Designing a nanobody against a UPF0147 protein

The target is QT00_C0002G0402, a protein of the UPF0147 family, and the sequence used here may be just one domain of it. The binding site lies on its helices and mixes charged, polar and hydrophobic side chains. The binder is a nanobody, a single antibody domain with three variable loops, CDR1 to CDR3, on a supporting framework. The structures and binding effects that follow, however plausible, are computed and have not been measured.

Target sequence: MCMQLVNNMEMDEINRLLDEINEDRTVPRNIRNLVQEAKNNLNGKQELPVRINSAISILDEVSNDSNIPIYSRTQIWNIVSMLEVMNERAKV

Starting nanobody: EVQLVESGGGLVQAGGSLRLSCAASGSIFGIEIMGWYRQAPGKQRVVVASIADEGVIWYSNSVKGRFTISRDNAKNTVYLQMNSLKPEDTAVYYCWLRIKGRGNYWGQGTQVTVSS

Modelled complex:
């Protein structure tokens, strides 16, 4: 079964997208710090659903920050949606 | 309460084109973003293209330059023009939208098959 391999590939893509936000100089530092915190939680040592839900919580709050550039907010919405899809597969 | 109706899928030869449509209806106030996911056999559903309510467009690297997303706000309809199709584009394509405070909603999916 390729379930673990598939999750690693999607996780790599999500981490790449988070890095794009962190590397974007138009994104305020406080927002980049929160995105990094979400990434750290996502890649931590807890069970996968806990890591995903922790990251979603932070990123959802980031998406509501009035200082986030609209392109970055769109990326956050995409990332949260991807994480929610991954979380549904991890639920049993 | 939220209905997403997809159309336009089918079988096409590599290099060909297809145009997908998705109309949203029901309790759809507060749409933040609409778009398309796809799910290839044995893989997780992944985002292909999206268009936010302010008009910001995003494409995955795998489709950039070949696919074009657009939206008719009056009809709450999103379109995906797929050109230069490759066998790796074969998947079920899902219309998707996110509503502020309510989360994600999905269509039933439409099969796109690209033969080599």
């Amino acid at each position: 079964m390729c379930m673990q391999l598939v999750n690693n590939m999607e996780m790599d893509e999500i981490n790449r997208l988070l890095d794009e936000i962190n590397e974007d100089r138009t994104v305020p530092r406080n927002i980049r710090n929160l995105v990094q915190e979400a990434k750290n939680n996502l890649n931590g040592k807890q069970e996968l659903p806990v890591r995903i839900n922790s990251a979603i919580s932070i990123l959802d709050e980031v998406s509501n920050d009035s200082n986030i550039p609209i392109y970055s907010r769109t990326q956050i919405w995409n990332i949260v949606s991807m994480l929610e899809v991954m979380n549904e597969r991890a639920k049993v | 309460e939220v209905q997403l109706v997809e159309s336009g899928g089918g079988l096409v030869q590599a290099g060909g084109s297809l145009r997908l449509s998705c109309a949203a209806s029901g309790s759809i106030f507060g749409i933040e973003i609409m778009g398309w996911y796809r799910q290839a056999p044995g893989k997780q559903r992944v985002v292909v293209a999206s268009i936010a309510d302010e008009g910001v467009i995003w494409y995955s690297n795998s489709v950039k330059g070949r696919f074009t997303i657009s939206r008719d706000n009056a009809k709450n309809t999103v379109y995906l023009q797929m050109n230069s199709l490759k066998p790796e584009d074969t998947a079920v394509y899902y219309c998707w939208l996110r509503i502020k405070g309510r989360g994600n909603y999905w269509g039933q999916g439409t099969q796109v098959t690209v033969s080599s």

Numbering runs sequentially along each chain, with no antibody scheme. In the starting model, the nanobody's CDR1 lies against target Trp77, CDR2 covers the stretch from Ile70 to Asn78, and CDR3 reaches Asp60, Ser81 and Glu84. The framework extends the interface to target Met82, Val85 and Arg89. Each step mutates the reference, meaning the best design so far, and is compared with it.

We begin with E32Y in CDR1, where the nanobody's Glu32 rests against target Trp77. When E32Y is applied, contact with the target should weaken. The tyrosine meets the same tryptophan and finds no new partner, so the contacts do not explain the decline. The starting design remains the reference.

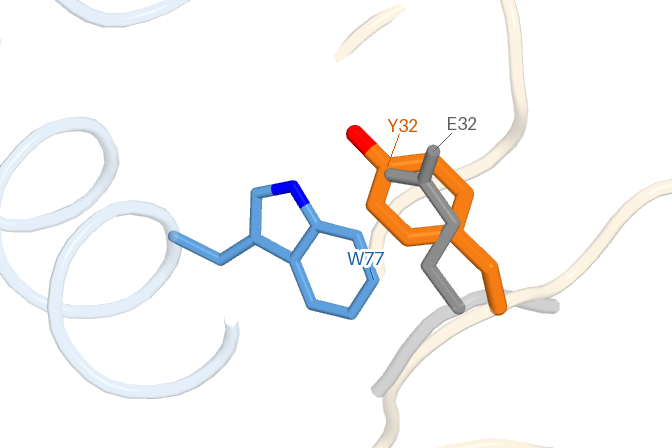
E32Y beside target Trp77, with the old side chain in gray, the new one in orange and target residues in blue. Throughout, dashed lines are the polar contacts of just the one model drawn; the description keeps to bonds found in a majority of the models.

Next come S50Y and W58Y in CDR2. Ser50 hydrogen-bonds to target Asn78, and Trp58 leans on target Tyr71. Predicted affinity for this variant goes down, and it is set aside. No reliable binding arrangement emerges. A bulky ring may not fit where the small serine sat, but this step cannot separate the two mutations.

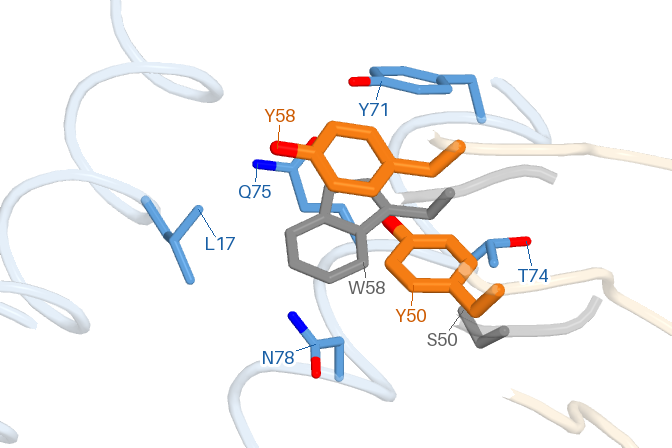
S50Y and W58Y with target Leu17, Tyr71, Thr74, Gln75 and Asn78.

E54A changes a CDR2 glutamate that forms a salt bridge with target Arg73. It seems from the model that this variant binds less strongly than the reference, which stands. Alanine only grazes target Ile70, and the nanobody's Trp58 loses touch with target Tyr71. A methyl group probably offers too little to replace the interaction with the arginine.

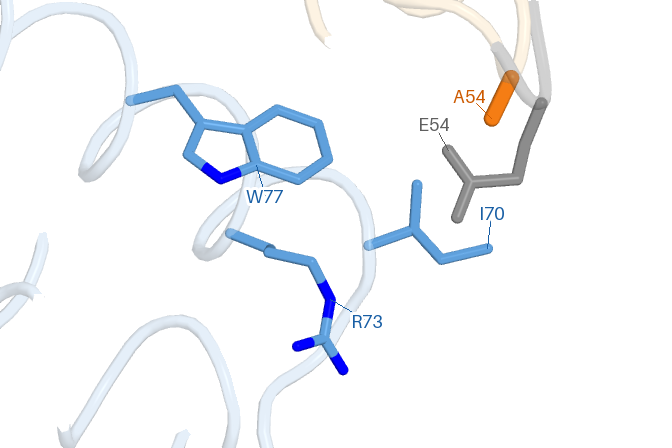
E54A with target Ile70, Arg73 and Trp77.

D53G and E54I alter that same bridging glutamate and its neighbor Asp53, which has no lasting partner on the target. With both applied, contact with the target should weaken, so neither is kept. Neither new residue engages the target. The nanobody's Val56 also leaves target Thr74, and its Trp96 and Asn104 lose hydrogen bonds to target Ser81. Isoleucine cannot bond to the arginine, and glycine may loosen the loop.

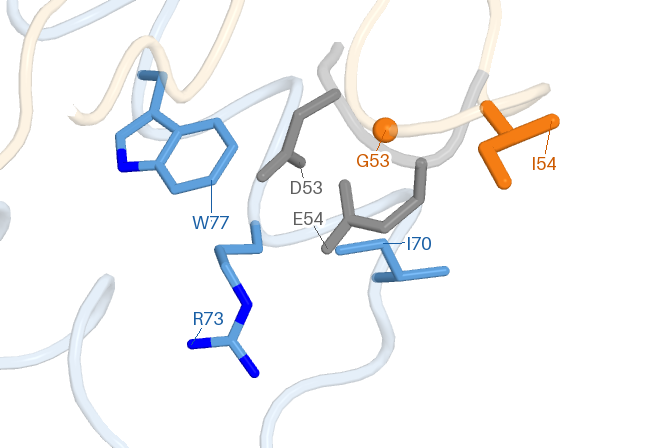
D53G and E54I with target Ile70, Arg73 and Trp77.

The following step pairs D53E with I57F. Asp53 makes no consistent contact, and Ile57 just brushes target Tyr71. Predicted affinity goes up, and the variant becomes the reference. The new side chains are as peripheral as the old ones, but contacts change elsewhere. The nanobody's Tyr37 gains target Val85 and its Ala52 gains target Thr74, while contacts with target Glu10, Tyr71 and Ser81 are trimmed. The benefit may be indirect, and neither mutation can claim it alone.

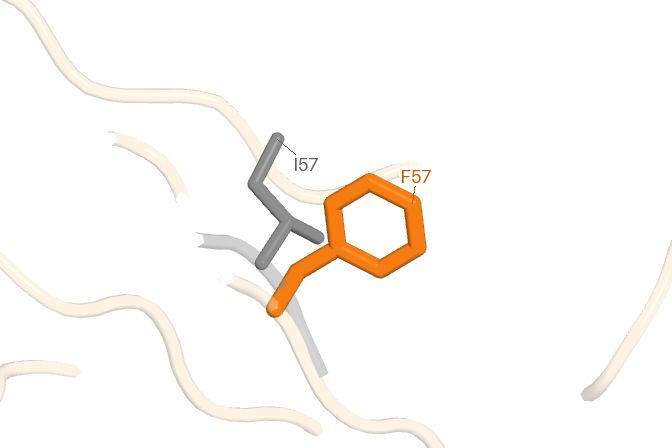
I57F, with no target residue near enough to be drawn.

Now consider W58E with R98Q. Trp58 at this point lies against target Leu17 and Asn78, and Arg98 in CDR3 forms salt bridges with target Asp60 and Glu84. The variant is expected to bind far less strongly than the reference and is dropped. Its placement on the target is uncertain. Putting a charge beside a leucine and removing one from between two acids could each be costly.

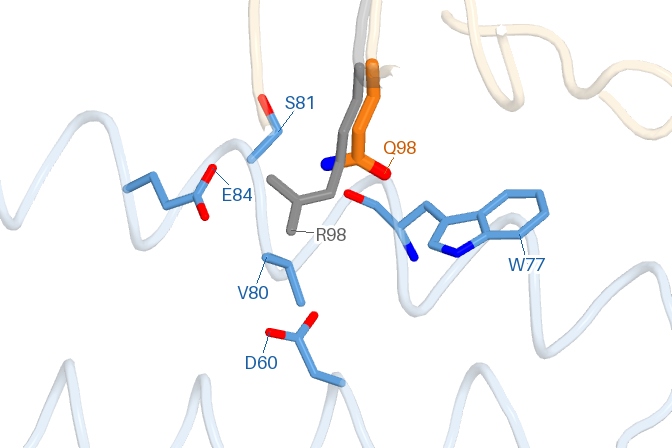
R98Q laid onto the earlier design's pose, with target Asp60, Trp77, Val80, Ser81 and Glu84.

A52D and R98Y replace Ala52, which sits against target Thr74, and the same bridging arginine. When they are applied, contact with the target should weaken greatly, and the reference is unchanged. Again the complex cannot be modelled with confidence. Tyrosine cannot pair charges with the target's acids, and aspartate may be hard to bury against the helix.

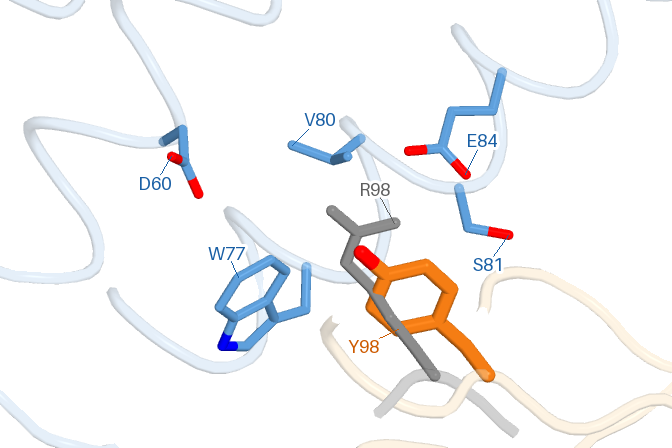
R98Y with target Asp60, Trp77, Val80, Ser81 and Glu84.

E54Y is tried on its own, at a glutamate that now touches target Ile70 as well as bridging to Arg73. Predicted affinity goes down, so the glutamate stays. The tyrosine makes only glancing contact with Ile70. In this setting, the ring appears to give up the salt bridge without settling into a useful position.

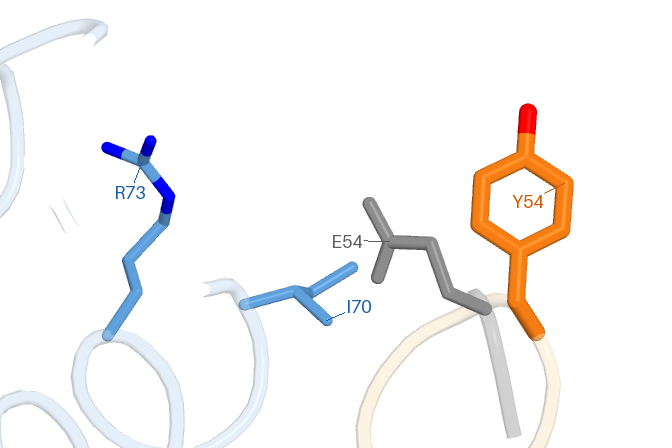
E54Y with target Ile70 and Arg73.

F57I restores the original residue where Phe57 skims target Tyr71, and it comes with N104P in CDR3, where Asn104 hydrogen-bonds to target Glu84. This variant seems, in the prediction, to bind far less strongly than the reference and is discarded. The model yields no dependable pose. Proline is the likelier cause, since it donates no hydrogen bond and constrains the backbone, though it is not tested alone.

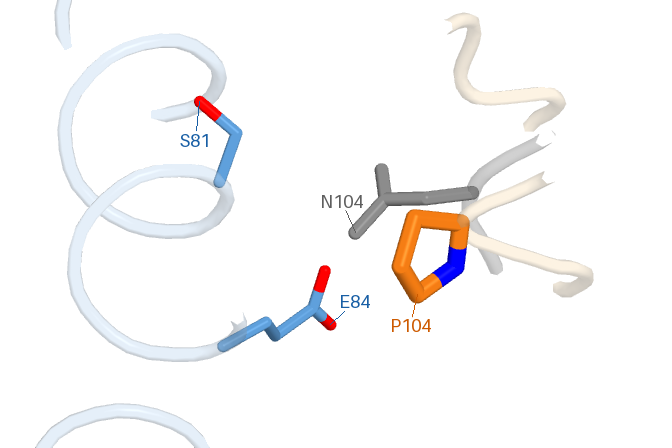
N104P with target Ser81 and Glu84.

W58Y now appears by itself, replacing the tryptophan that rests on target Leu17 and Asn78. When it is applied, contact with the target should strengthen, and this variant is the new reference. Tyrosine keeps both contacts and adds a hydrogen bond to target Glu13. An aromatic ring with a polar tip seems to suit this mixed patch. That casts suspicion on S50Y in the earlier pairing, although the background has since changed.

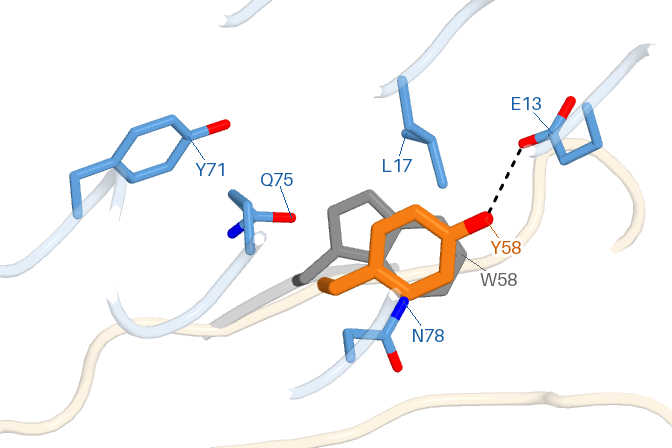
W58Y with target Glu13, Leu17, Tyr71, Gln75 and Asn78.

I33T, A52K and W96R come together. Ile33 contacts target Trp77 and Asn78, Ala52 contacts target Thr74, and Trp96 both lies against and hydrogen-bonds to target Ser81. Predicted affinity goes down sharply, and none is carried forward. With no trustworthy pose, the cause stays open. A long lysine may crowd position 52, and the other two mutations remove hydrophobic surface.

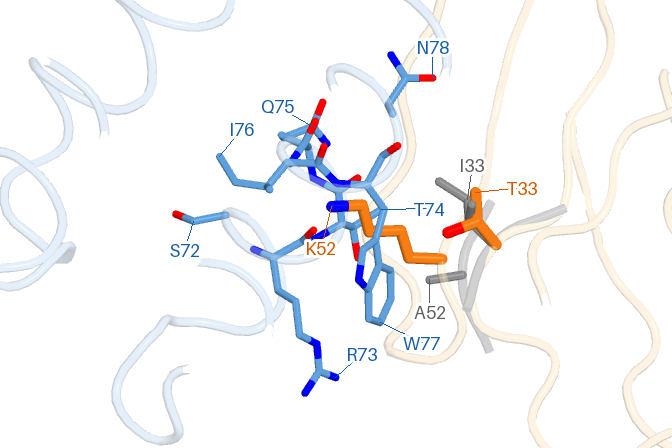
A52K and I33T laid onto the earlier design's pose, with the target stretch from Ser72 to Asn78.

A52S is then combined with E54Y. Ala52 touches target Thr74, while Glu54 touches target Ile70 and bridges to Arg73. The variant is expected to bind more strongly than the reference and replaces it. Ser52 hydrogen-bonds to target Thr74 and reaches Trp77. Tyr54 now nestles among target Ile70, Arg73 and Trp77 and hydrogen-bonds to the arginine, and the nanobody's Glu53 also meets that tryptophan. The same tyrosine was unfavorable earlier, so its value evidently depends on context. Ser52 may help seat it, but Tyr58 has also arrived in the meantime.

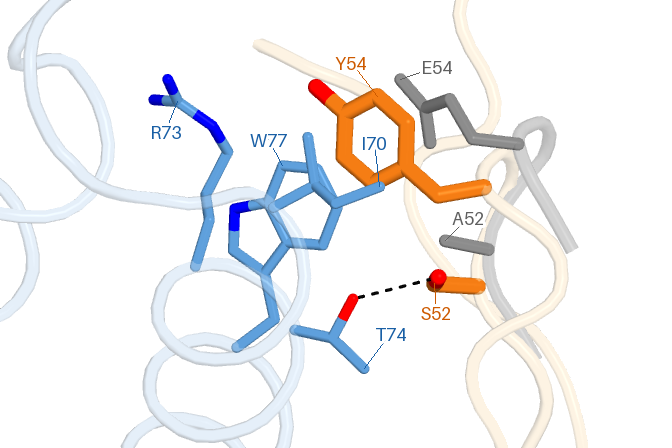
A52S and E54Y with target Ile70, Arg73, Thr74 and Trp77.

Next are I33V, Y58F and N104T. Ile33 touches target Trp77, Tyr58 lies on target Leu17 and Asn78 while bonding to Glu13, and Asn104 bonds to target Glu84. With these applied, contact with the target should weaken greatly, so the reference holds. Val33 and Thr104 keep their predecessors' partners. Phe58 keeps the packing and adds target Gln75, but has no hydroxyl for Glu13, and the nanobody's Trp96 loses its bond to target Ser81. The missing hydroxyl may contribute, though these changes hardly explain so large a fall.

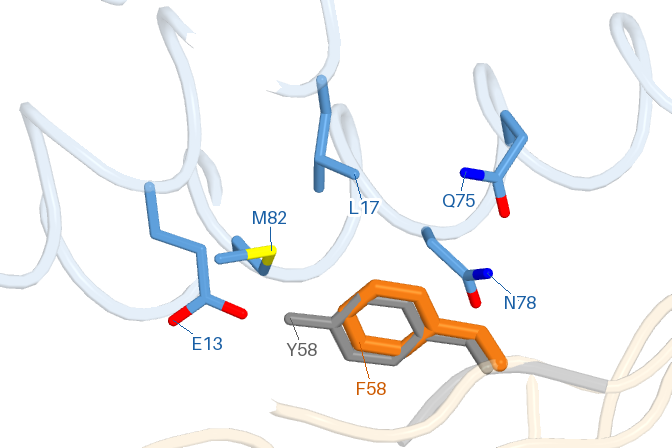
Y58F with target Glu13, Leu17, Gln75, Asn78 and Met82.

E32R, W96T and G103R involve CDR1 and CDR3. Glu32 rests against target Trp77, Trp96 contacts and bonds to target Ser81, and Gly103 has no regular partner. Predicted affinity goes up, and all three enter the reference. Arg32 keeps the tryptophan contact and adds a salt bridge to target Asp60 and a hydrogen bond to Asn64. Thr96 no longer engages the target, and Arg103 only brushes target Glu84. In the framework, Tyr37 loses its bond to target Ser81, while the Arg45 backbone gains one to target Arg89. Reversing the charge near Asp60 is an attractive explanation, but no variant isolates it.

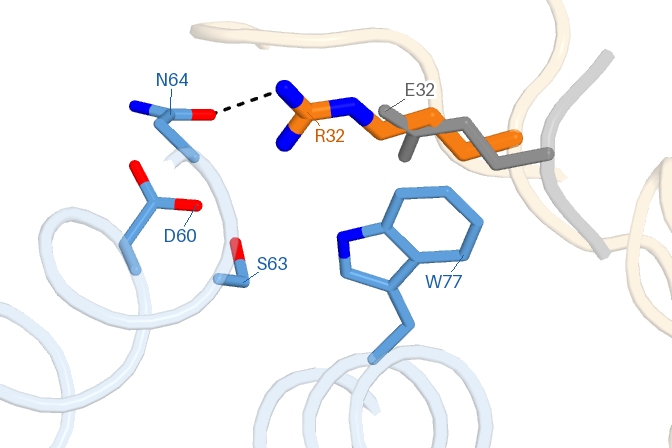
E32R with target Asp60, Ser63, Asn64 and Trp77.

R32V, R98Y and K100I each replace a positive residue. Arg32 engages target Asp60, Asn64 and Trp77, Arg98 now touches target Val80 and bridges to Glu84, and Lys100 grazes target Asn64. The model suggests that this variant binds far less strongly than the reference, and it is not kept. Val32 falls out of contact, Tyr98 lies along target Val80, Ser81 and Glu84, and Ile100 meets target Trp77. The framework also loses its hold on target Met82. The added packing probably cannot repay the lost salt bridges.

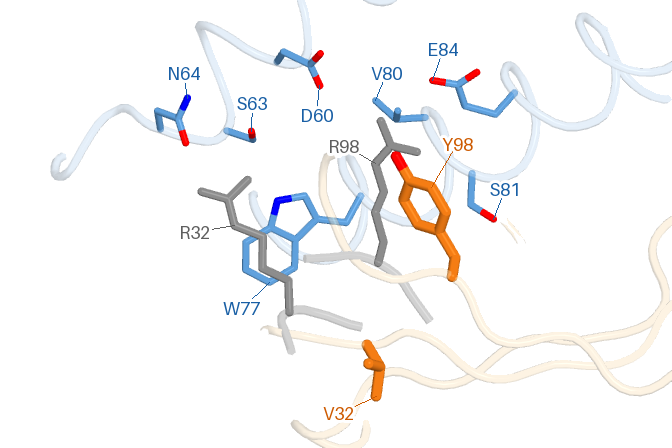
R32V and R98Y with target Asp60, Ser63, Asn64, Trp77, Val80, Ser81 and Glu84.

Another combination is R32S, E53D and N104R. Arg32 has the partners just described, Glu53 touches target Trp77, and Asn104 is now closely hydrogen-bonded to target Ser81 and Glu84. When these are applied, contact with the target should weaken greatly, leaving the reference in place. Ser32 and Asp53 do not engage the target. Arg104 keeps bonds to target Ser81 and forms a salt bridge with Glu84, but the nanobody shifts and its framework again leaves target Met82. One new salt bridge apparently cannot offset the losses elsewhere.

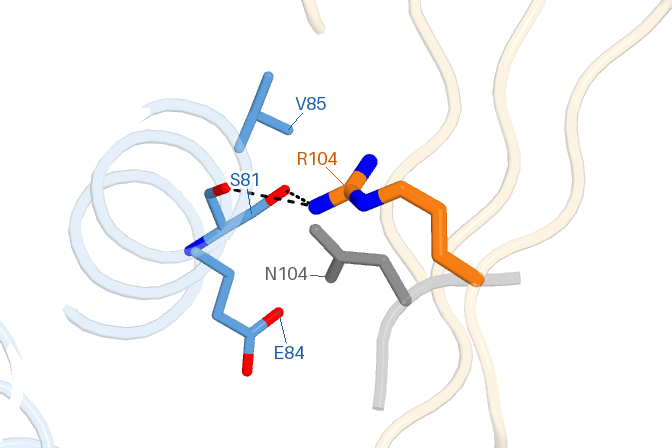
N104R with target Ser81, Glu84 and Val85.

The best design overall carries E32R, A52S, D53E, E54Y, I57F, W58Y, W96T and G103R. It is predicted to bind far better than the starting nanobody, and its interface is modelled with confidence.

Final nanobody: EVQLVESGGGLVQAGGSLRLSCAASGSIFGIRIMGWYRQAPGKQRVVVASISEYGVFYYSNSVKGRFTISRDNAKNTVYLQMNSLKPEDTAVYYCTLRIKGRRNYWGQGTQVTVSS

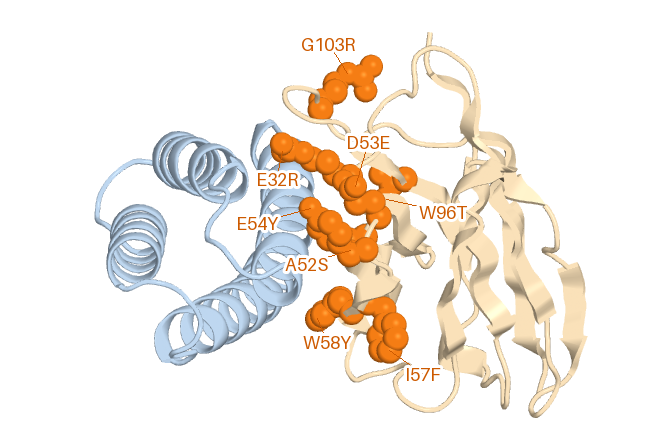
The whole final complex, with the target in pale blue, the binder in pale orange and side chains that differ from the start as orange spheres.

For this target, the predictions favor a binder that surrounds the target's Trp77, here using positions 32, 33, 52, 53 and 54, and answers the nearby acids with positive charge. That means arginine at 32 for target Asp60 and at 98 for target Glu84, with asparagine at 104 bonding to target Ser81 and Glu84. Along the target's Thr74 and Asn78, they favor small hydrogen-bonding residues, serine at 50 and 52. Tyrosine suits position 58, between target Leu17 and Glu13. It also suits 54, against target Ile70 and Arg73, but only in the design carrying Ser52 and Tyr58; in earlier designs glutamate is preferred. The framework matters too, with Tyr37, Val47 and Trp106 covering target Met82 and Val85.

The predictions argue against removing either salt-bridging arginine, placing bulk at 50 or charge at 52, losing the hydrogen-bonding ring at 58, or putting proline at 104. Most of these warnings come from combined mutations, so they are firmer for the combinations than for any single residue.